# Designing a minibinder against a bacterial globin

The target is a bacterial globin: MLTPRDLFLDSLERCAADEGFLPTFYRRFLASSREVRDKFRHTDFEQQNEMLLNSLRLVAAATAGAQRGLSELKERAKTHDRHHLNIRPQLYEFWRVAIVLTASEFDPLWSDTTEDAWNRILGTVIDHMVRHY

The starting design is a 73-residue minibinder: MSEEELFEMMMEHLAEQIVNIVMNRYGEELMGGRSREEVREEVRKAVRKILEKMELSKEELVELIMYFMMFPQ

Structure prediction before any mutation:
């Protein structure tokens, strides 16, 4: 039986096998707003494509620590400087919608179960980041 | 993979994200007659020192990796 992490990673690798996946995602994400486009003014997209995939792989690998994260969140609340990120919550949602929709188009095995895995893995971190906005 | 190995991979990945941003934005200004590779290595060392001084948790590393992945600026 596959975990949400395993389902997410398998889906990600199926999507990434198609060279169109990341360009389609970025076209969609950058179209969502001018505020988003401004964040990419200096971006080398060839460099960014590989960085995005590796970032998602590492994040999925790390989410297995949710139990430890709850304990550490309590101990770190006073010293964490998350407010300097200053990203409007809507921009995280534009990102999530764009990547999940694009994955649904590129994963030949996409299902409700696959979609749930994407939303669980990404939502765990994004919801935390939004709560500390 | 051990948690320690994962943590170090995450630190290296975050450092690379930040180095790419700095070099894409400021690389030519920083060169001053040196090669791009020399400047990049100096930036990497500086970034690593800063990240190590921050004493980031695994959860904070995940958040920063996600932040720079989504909004590389």
């Amino acid at each position: 039986m596959l975990t949400p992490r395993d389902l997410f990673l398998d889906s990600l690798e199926r999507c990434a096998a198609d060279e169109g996946f990341l360009p389609t995602f970025y076209r969609r994400f950058l179209a969502s707003s001018r505020e988003v486009r401004d964040k990419f003014r200096h971006t080398d997209f060839e460099q960014q494509n590989e960085m995005l995939l590796n970032s998602l792989r590492l994040v999925a690998a790390a989410t297995a620590g949710a139990q430890r994260g709850l304990s550490e969140l309590k101990e770190r609340a006073k010293t964490h400087d998350r407010h300097h990120l200053n990203i409007r919550p809507q921009l995280y949602e534009f990102w999530r919608v764009a990547i999940v929709l694009t994955a649904s188009e590129f994963d030949p095995l996409w299902s409700d179960t696959t979609e749930d895995a994407w939303n669980r893995i990404l939502g765990t971190v994004i919801d935390h980041m939004v709560r500390h906005y | 993979m051990s948690e320690e190995e994962l943590f170090e991979m995450m630190m290296e990945h975050l450092a690379e994200q930040i180095v790419n941003i700095v070099m894409n934005r400021y690389g030519e200004e920083l060169m001053g007659g040196r090669s791009r590779e020399e400047v990049r290595e100096e930036v990497r060392k500086a970034v690593r020192k800063i990240l190590e001084k921050m004493e980031l948790s695994k959860e904070e590393l995940v958040e920063l990796i996600m932040y720079f992945m989504m909004f590389p600026q």

All structures and effects described here come from computer prediction, not measurement.

## Candidate 1

What happens when the starting binder takes His13 to Tyr, Glu16 to Asp and Glu63 to Ile?

It ranks far worse. Originally, His13 in the first helix hydrogen-bonds to target Ser55 and lies against Met51, Asn54 and Leu58, while Glu16 rests on target Met51. In the third helix, Glu63 forms a salt bridge with target Arg82 and a hydrogen bond with His128. Tyrosine may be too long for the histidine's site, but the new complex cannot be modelled reliably, so the cause stays open.

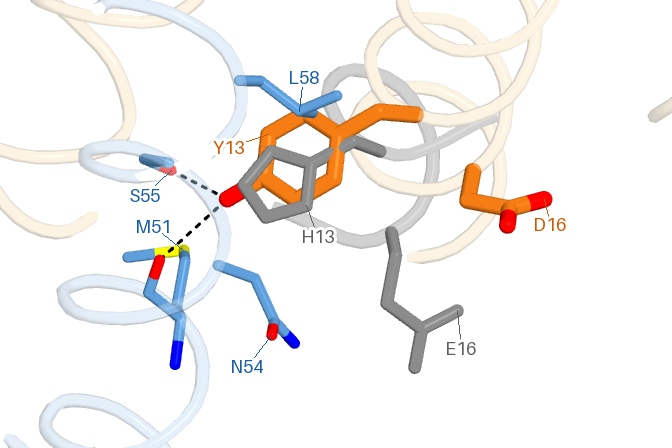
His13 to Tyr and Glu16 to Asp near target Met51, Asn54, Ser55 and Leu58, with old side chains gray, new ones orange and target residues blue. Dashes in these pictures mark polar contacts in a single prediction; only those that persist from model to model count as bonds in the text.

## Candidate 2

How does the binder fare with Val62 to Leu in the third helix and Phe71 to Tyr in the tail?

The modelled interface deteriorates. Leu62 keeps valine's contacts with target Val59 and Val125. Tyr71 gains a backbone hydrogen bond to target Gln48 but loses phenylalanine's packing against Phe29 and Tyr92. A hydroxyl may suit this largely nonpolar pocket poorly, although either replacement could be responsible.

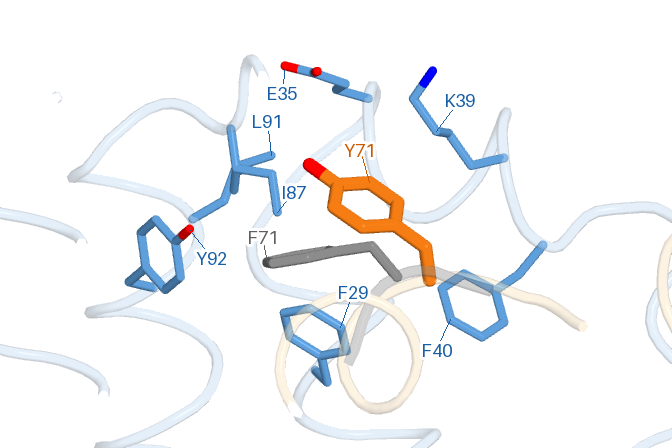
Phe71 to Tyr among target Phe29, Lys39, Ile87, Leu91 and Tyr92.

## Candidate 3

What does Glu63 to Phe do alone?

It is predicted to be tolerated, with about the same rank, and is not kept. The binder gives up its polar bonds to target Arg82 and His128, while the ring lies against Leu85 and Met129. Nonpolar packing apparently makes up for the lost bonds.

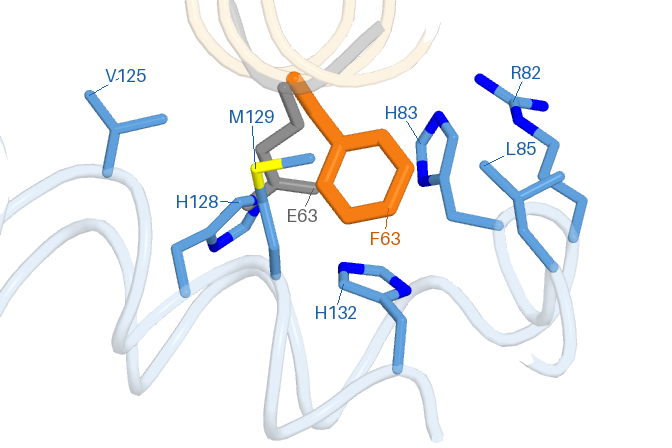
Glu63 to Phe near target Arg82, Leu85, His128 and Met129.

## Candidate 4

What follows from Asn24 to Asp in the first helix and Glu59 to Arg in the third?

This candidate ranks worse. Asn24 hydrogen-bonds to target Gln47, whereas aspartate loses that bond and brings a negative charge near target Asp44. Arg59 reaches target Leu73 and His128, where glutamate only grazed Gly69. The binder's tail also loses its backbone bond to target Lys39. These losses may outweigh the arginine's added reach.

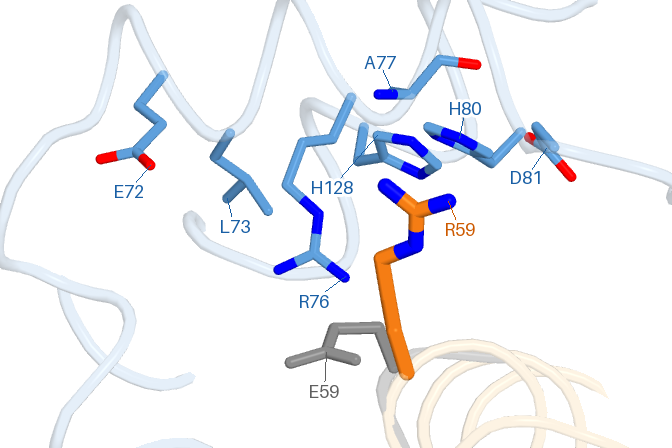
Glu59 to Arg near target Leu73, Arg76 and His128.

## Candidate 5

How do Glu60 to Tyr, Val62 to Gln and Phe71 to Trp affect the design?

Together they are predicted to be damaging. Glu60 only brushes target Arg82, and tyrosine finds no lasting partner. Gln62 adds hydrogen bonds to target Thr63 and the Val59 backbone, but places a polar group among valines. Trp71 gains target Phe40 and loses Tyr92. Losing Tyr92 echoes candidate 2, though neither candidate isolates position 71.

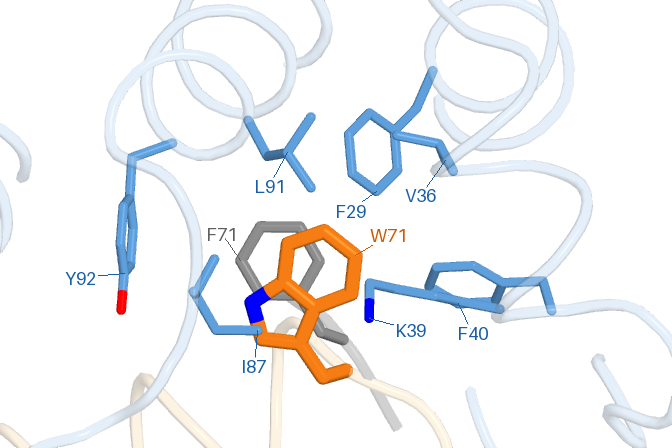
Phe71 to Trp among target Phe29, Phe40, Leu91 and Tyr92.

## Candidate 6

What is the effect of Lys58 to Thr and Leu64 to Trp, both in the third helix?

The rank is essentially unchanged. The short threonine gives up lysine's contact with target Ala62, while tryptophan settles against target Leu85, which leucine hardly reaches. Either the effects cancel or neither matters much. The starting binder remains the best design so far.

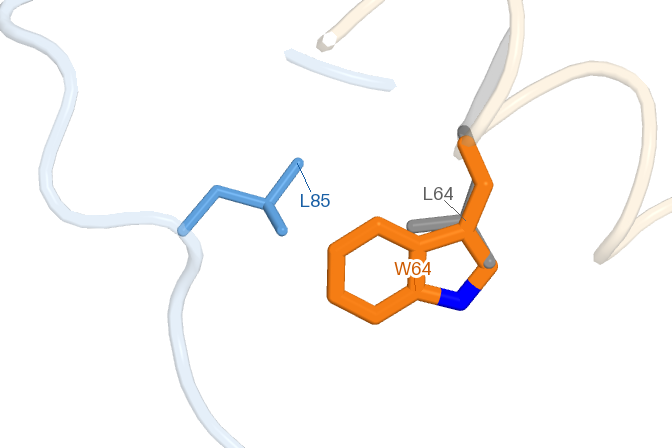
Leu64 to Trp beside target Leu85.

## Candidate 7

Where do Gln17 to His in the first helix and Glu59 to Lys in the third leave the design?

The modelled interface improves, making this the best design so far. His17 preserves glutamine's packing on target Met51 and hydrogen bond to Ser55, and binder His13 gains a bond to the Ser55 backbone. Lys59 reaches target Leu73, and its positive charge may suit nearby target Glu72. Either replacement could supply the gain, and both are carried forward.

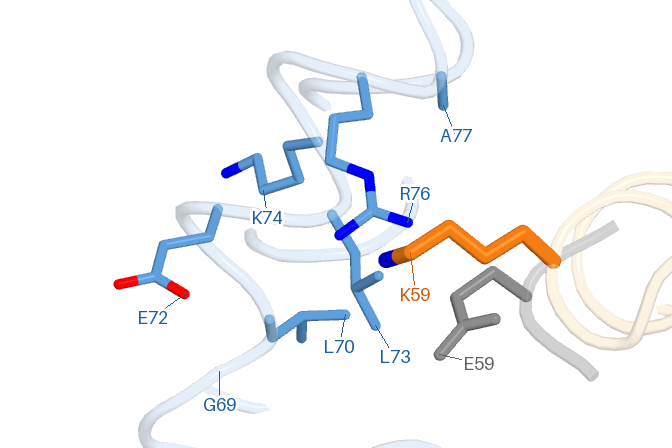
Glu59 to Lys near target Gly69, Glu72 and Leu73.

## Candidate 8

What comes of Met69 to Ala, near the end of the third helix?

It is predicted to be advantageous and joins the best design so far. Alanine keeps the backbone hydrogen bond to target Gln48 but surrenders methionine's packing against Leu52, Ser55, Leu56 and Trp95. Binder Met66 now reaches target Leu56 and Trp95, and binder Ile65 reaches Val59. The smaller side chain probably lets the helix seat better, with its neighbours taking over some of the packing.

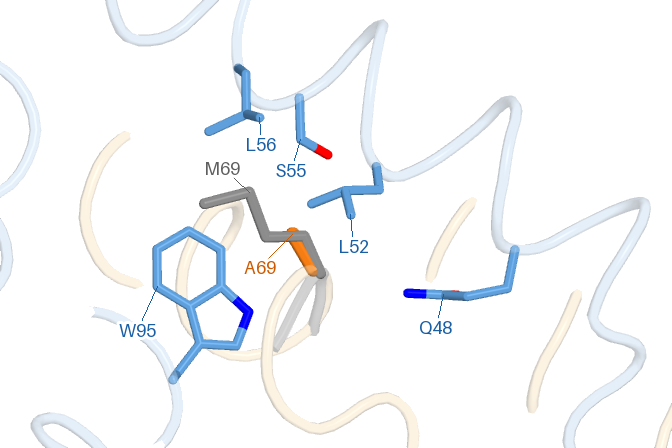
Met69 to Ala near target Gln48, Leu52, Ser55, Leu56 and Trp95.

## Candidate 9

How does the first helix respond to His17 to Gln and Asn20 to Ser?

The candidate ranks worse. Gln17 retains histidine's contacts, but binder His13 loses its bond to the backbone of target Ser55. Ser20 still hydrogen-bonds to target Gln47, without asparagine's packing against it. The tail's backbone bond to target Lys39 also disappears. The shorter serine, the return to glutamine or both may loosen the fit.

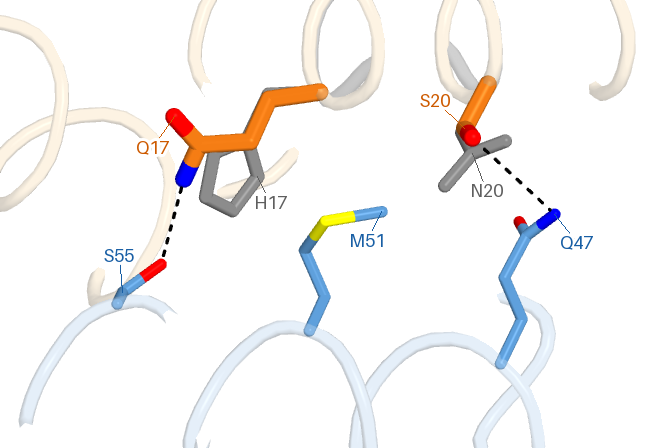
His17 to Gln and Asn20 to Ser near target Gln47, Met51 and Ser55.

## Candidate 10

What results from Lys59 to His and Phe68 to Leu in the third helix?

The modelled interface deteriorates sharply. Position 59 moves from target Leu73 to Arg76 and loses most of its positive charge. Position 68 only skims target Gln48 before and after. Binder His17 loses its bond to target Ser55, while Glu63 gains one to His128. These modest shifts do not explain so large a drop.

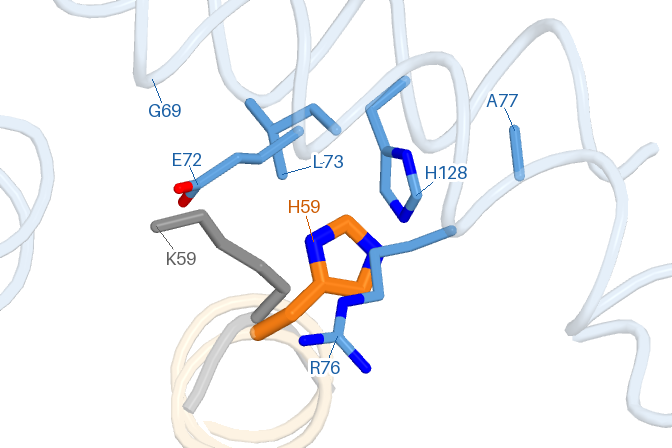
Lys59 to His near target Glu72, Leu73 and Arg76.

## Candidate 11

How does the combination of His17 to Ile, Val62 to Leu and Ala69 to Ser perform?

It ranks far worse. Ile17 still touches target Met51 but cannot hydrogen-bond to Ser55, which bonds to binder Ser69 instead. Leu62 trades target Val125 for Ala62. Binder Ile65 and Met66 lose their contacts with target Val59 and Leu56, gained in candidate 8. Extra bulk at 62 or 69 may unseat the helix, and the lost bond at 17 may contribute.

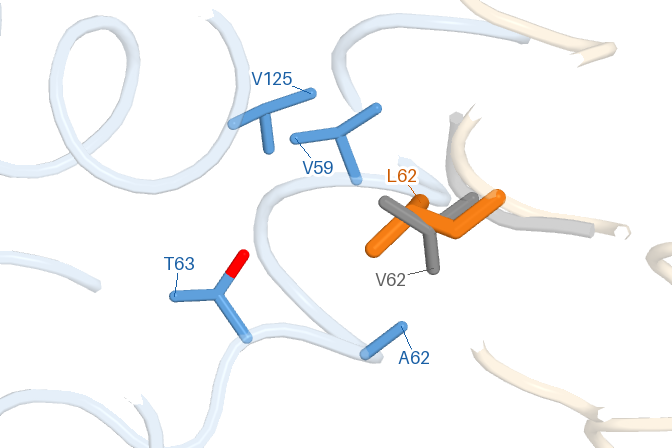
Val62 to Leu near target Val59, Ala62 and Val125.

## Candidate 12

What do Glu60 to Ile in the third helix and Pro72 to Lys in the tail bring?

They are predicted to be severely damaging. In the best design so far, Glu60 forms a salt bridge with target Arg82, and Pro72 nestles against Phe40, Thr43 and Gln48. Neither new side chain holds a contact. Isoleucine removes the charge pairing, and lysine lacks the rigid ring that probably shapes the tail, so both are plausible causes.

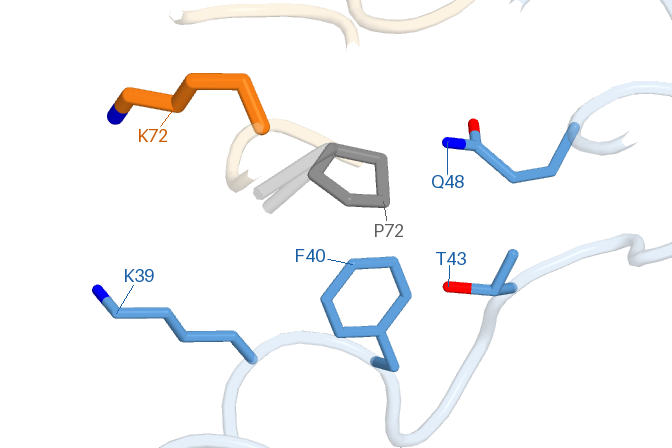
Pro72 to Lys near target Lys39, Phe40, Thr43 and Gln48.

## Candidate 13

How does the third helix take Lys58 to Tyr and Ile65 to Leu?

The modelled interface deteriorates. Tyr58 stays against target Ala62 but loses lysine's hydrogen bond to its backbone. Leu65 shifts from target Ser55 and Val59 to Leu58. Since candidate 6 tolerates losing Lys58, the altered branching at 65 is a reasonable suspect, though tyrosine's bulk could also matter.

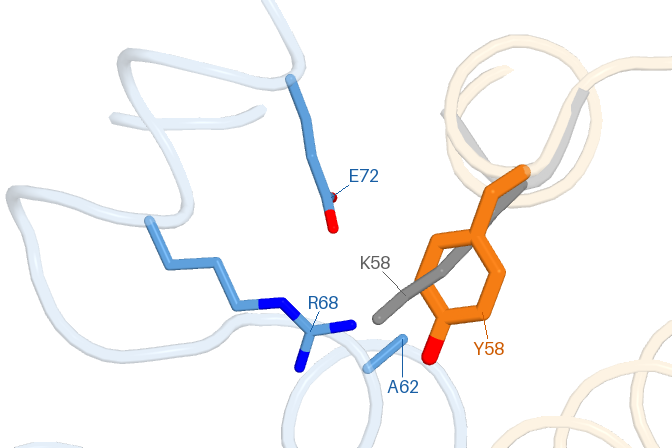
Lys58 to Tyr near target Ala62, Arg68 and Glu72.

## Candidate 14

What happens with Arg25 to Ala in the first helix and Leu64 to Met in the third?

The pair is predicted to be tolerated, with no clear gain, and is not kept. Alanine still touches target His42, suggesting that arginine's length and charge are dispensable. Met64 loses leucine's faint contact with target Leu85. Together with candidate 6, this points to a permissive position 64.

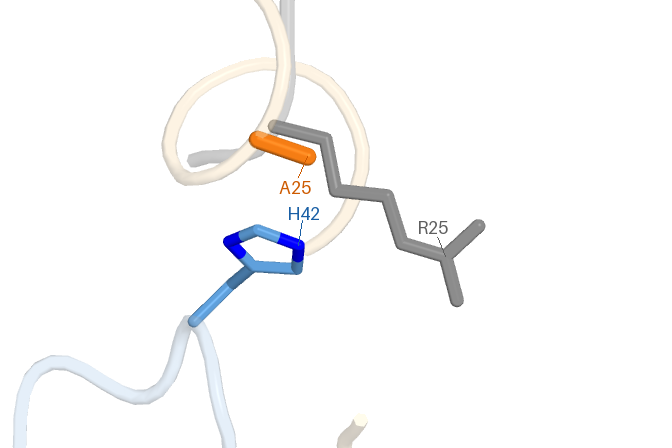
Arg25 to Ala beside target His42.

## Candidate 15

What is the result of Met10 to Tyr, Glu63 to Phe and Gln73 to Ser?

The candidate ranks better and becomes the best design so far. In the first helix, Tyr10 keeps methionine's contact with target Ala62 and adds packing and a hydrogen bond to Leu58, the latter through the target's backbone. Glu63 by now lacks its salt bridge, and phenylalanine adds target His128 to its contacts with Leu85 and Met129. Terminal Ser73 still touches target Lys39 but loses the backbone bond. Binder Lys59 also forms a salt bridge with target Glu72. Phe63 alone is neutral in candidate 3, so the gain may come from the other replacements or the changed setting.

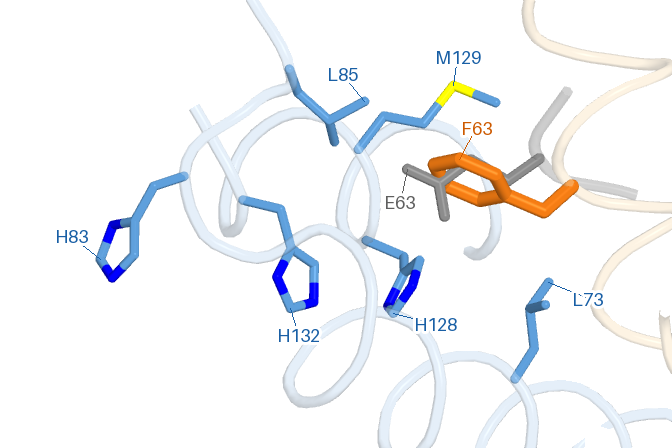
Glu63 to Phe near target Leu85, His128 and Met129.

## Candidate 16

How do Leu6 to Phe and Met9 to Leu, early in the first helix, fare?

They are predicted to be advantageous, and both enter the best design so far. Leu6 has by now slipped out of steady contact, and the longer phenylalanine reaches target Ala62 again. Leu9 keeps methionine's contact with target Leu58 using a less flexible side chain. Better coverage of this nonpolar patch may explain the gain.

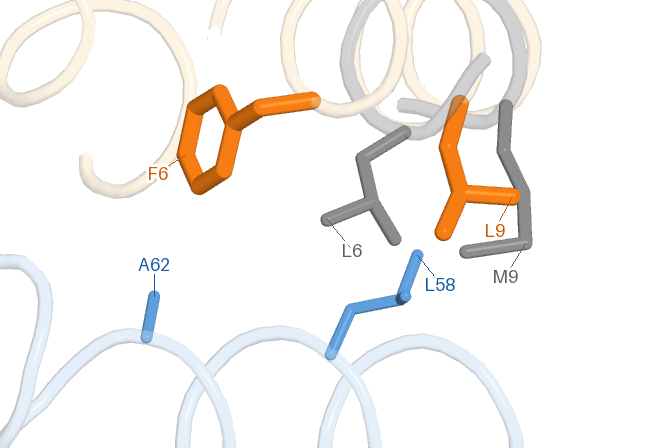
Leu6 to Phe and Met9 to Leu near target Leu58 and Ala62.

## Candidate 17

What does Tyr10 to Leu do alone?

It is predicted to be tolerated, ranking about the same, and is not kept. Leucine still lies against target Leu58 but loses the hydrogen bond and the Ala62 contact. Binder Leu9 leaves target Leu58, while Phe6 gains Ala61 and Lys58 touches Ala62. Neighbours seem able to compensate, so tyrosine's hydrogen bond appears optional.

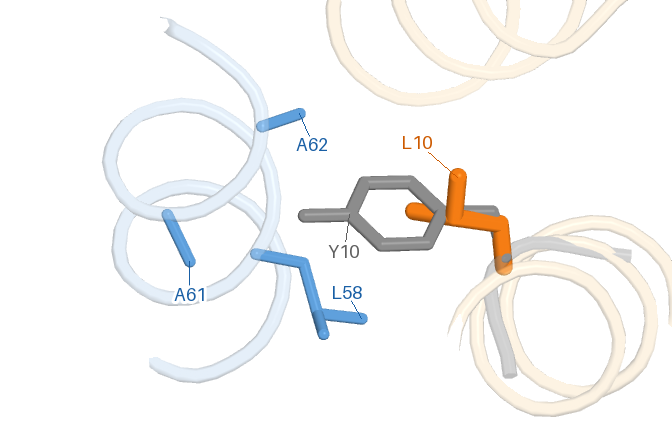
Tyr10 to Leu near target Leu58, Ala61 and Ala62.

## What the predictions favor

The best design overall is candidate 16, which ranks far better than the start and has a confidently modelled interface. It carries Leu6 to Phe, Met9 to Leu, Met10 to Tyr, Gln17 to His, Glu59 to Lys, Glu63 to Phe, Met69 to Ala and Gln73 to Ser.

Its sequence is: MSEEEFFELYMEHLAEHIVNIVMNRYGEELMGGRSREEVREEVRKAVRKILEKMELSKKELVFLIMYFAMFPS

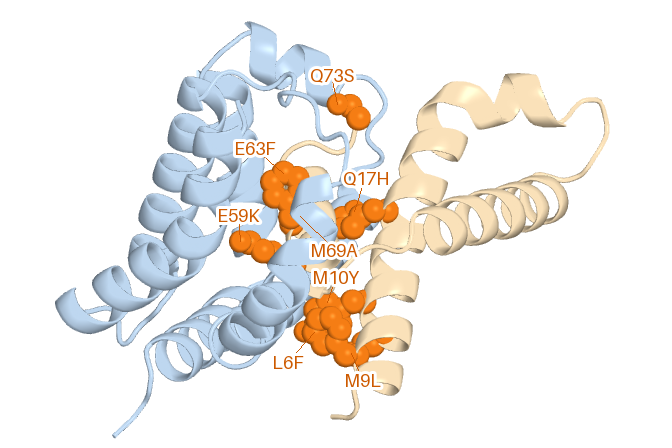
The final complex, with the target pale blue, the binder pale orange and side chains that differ from the start as orange spheres.

Along the binder's first helix, the predictions favor nonpolar or aromatic side chains at 6, 9 and 10, covering target Leu58 and Ala62. Hydrogen-bonding residues follow, with His13 and His17 facing target Ser55, and Asn20 and Asn24 facing Gln47.

In the third helix, the favored design has lysine at 59, compact Val62 against target Val59, and Ile65 against Ser55. Binder Phe63, Met66, Tyr67 and Met70 cover the largely nonpolar surface that includes target Leu56, Ile87, Trp95 and Met129. Alanine is favored over methionine at 69, the only gain traced to a single replacement. In the tail, Phe71 fits among target Phe29, Ile87, Leu91 and Tyr92, and Pro72 rests on Phe40 and Gln48. Binder positions 25 and 64 appear permissive.

The predictions argue against enlarging binder positions 62 or 71, reshaping Ile65, replacing Pro72 or Glu60, and disturbing the polar contacts with target Ser55 and Gln47. These cautions come from combined replacements, so each is tentative on its own.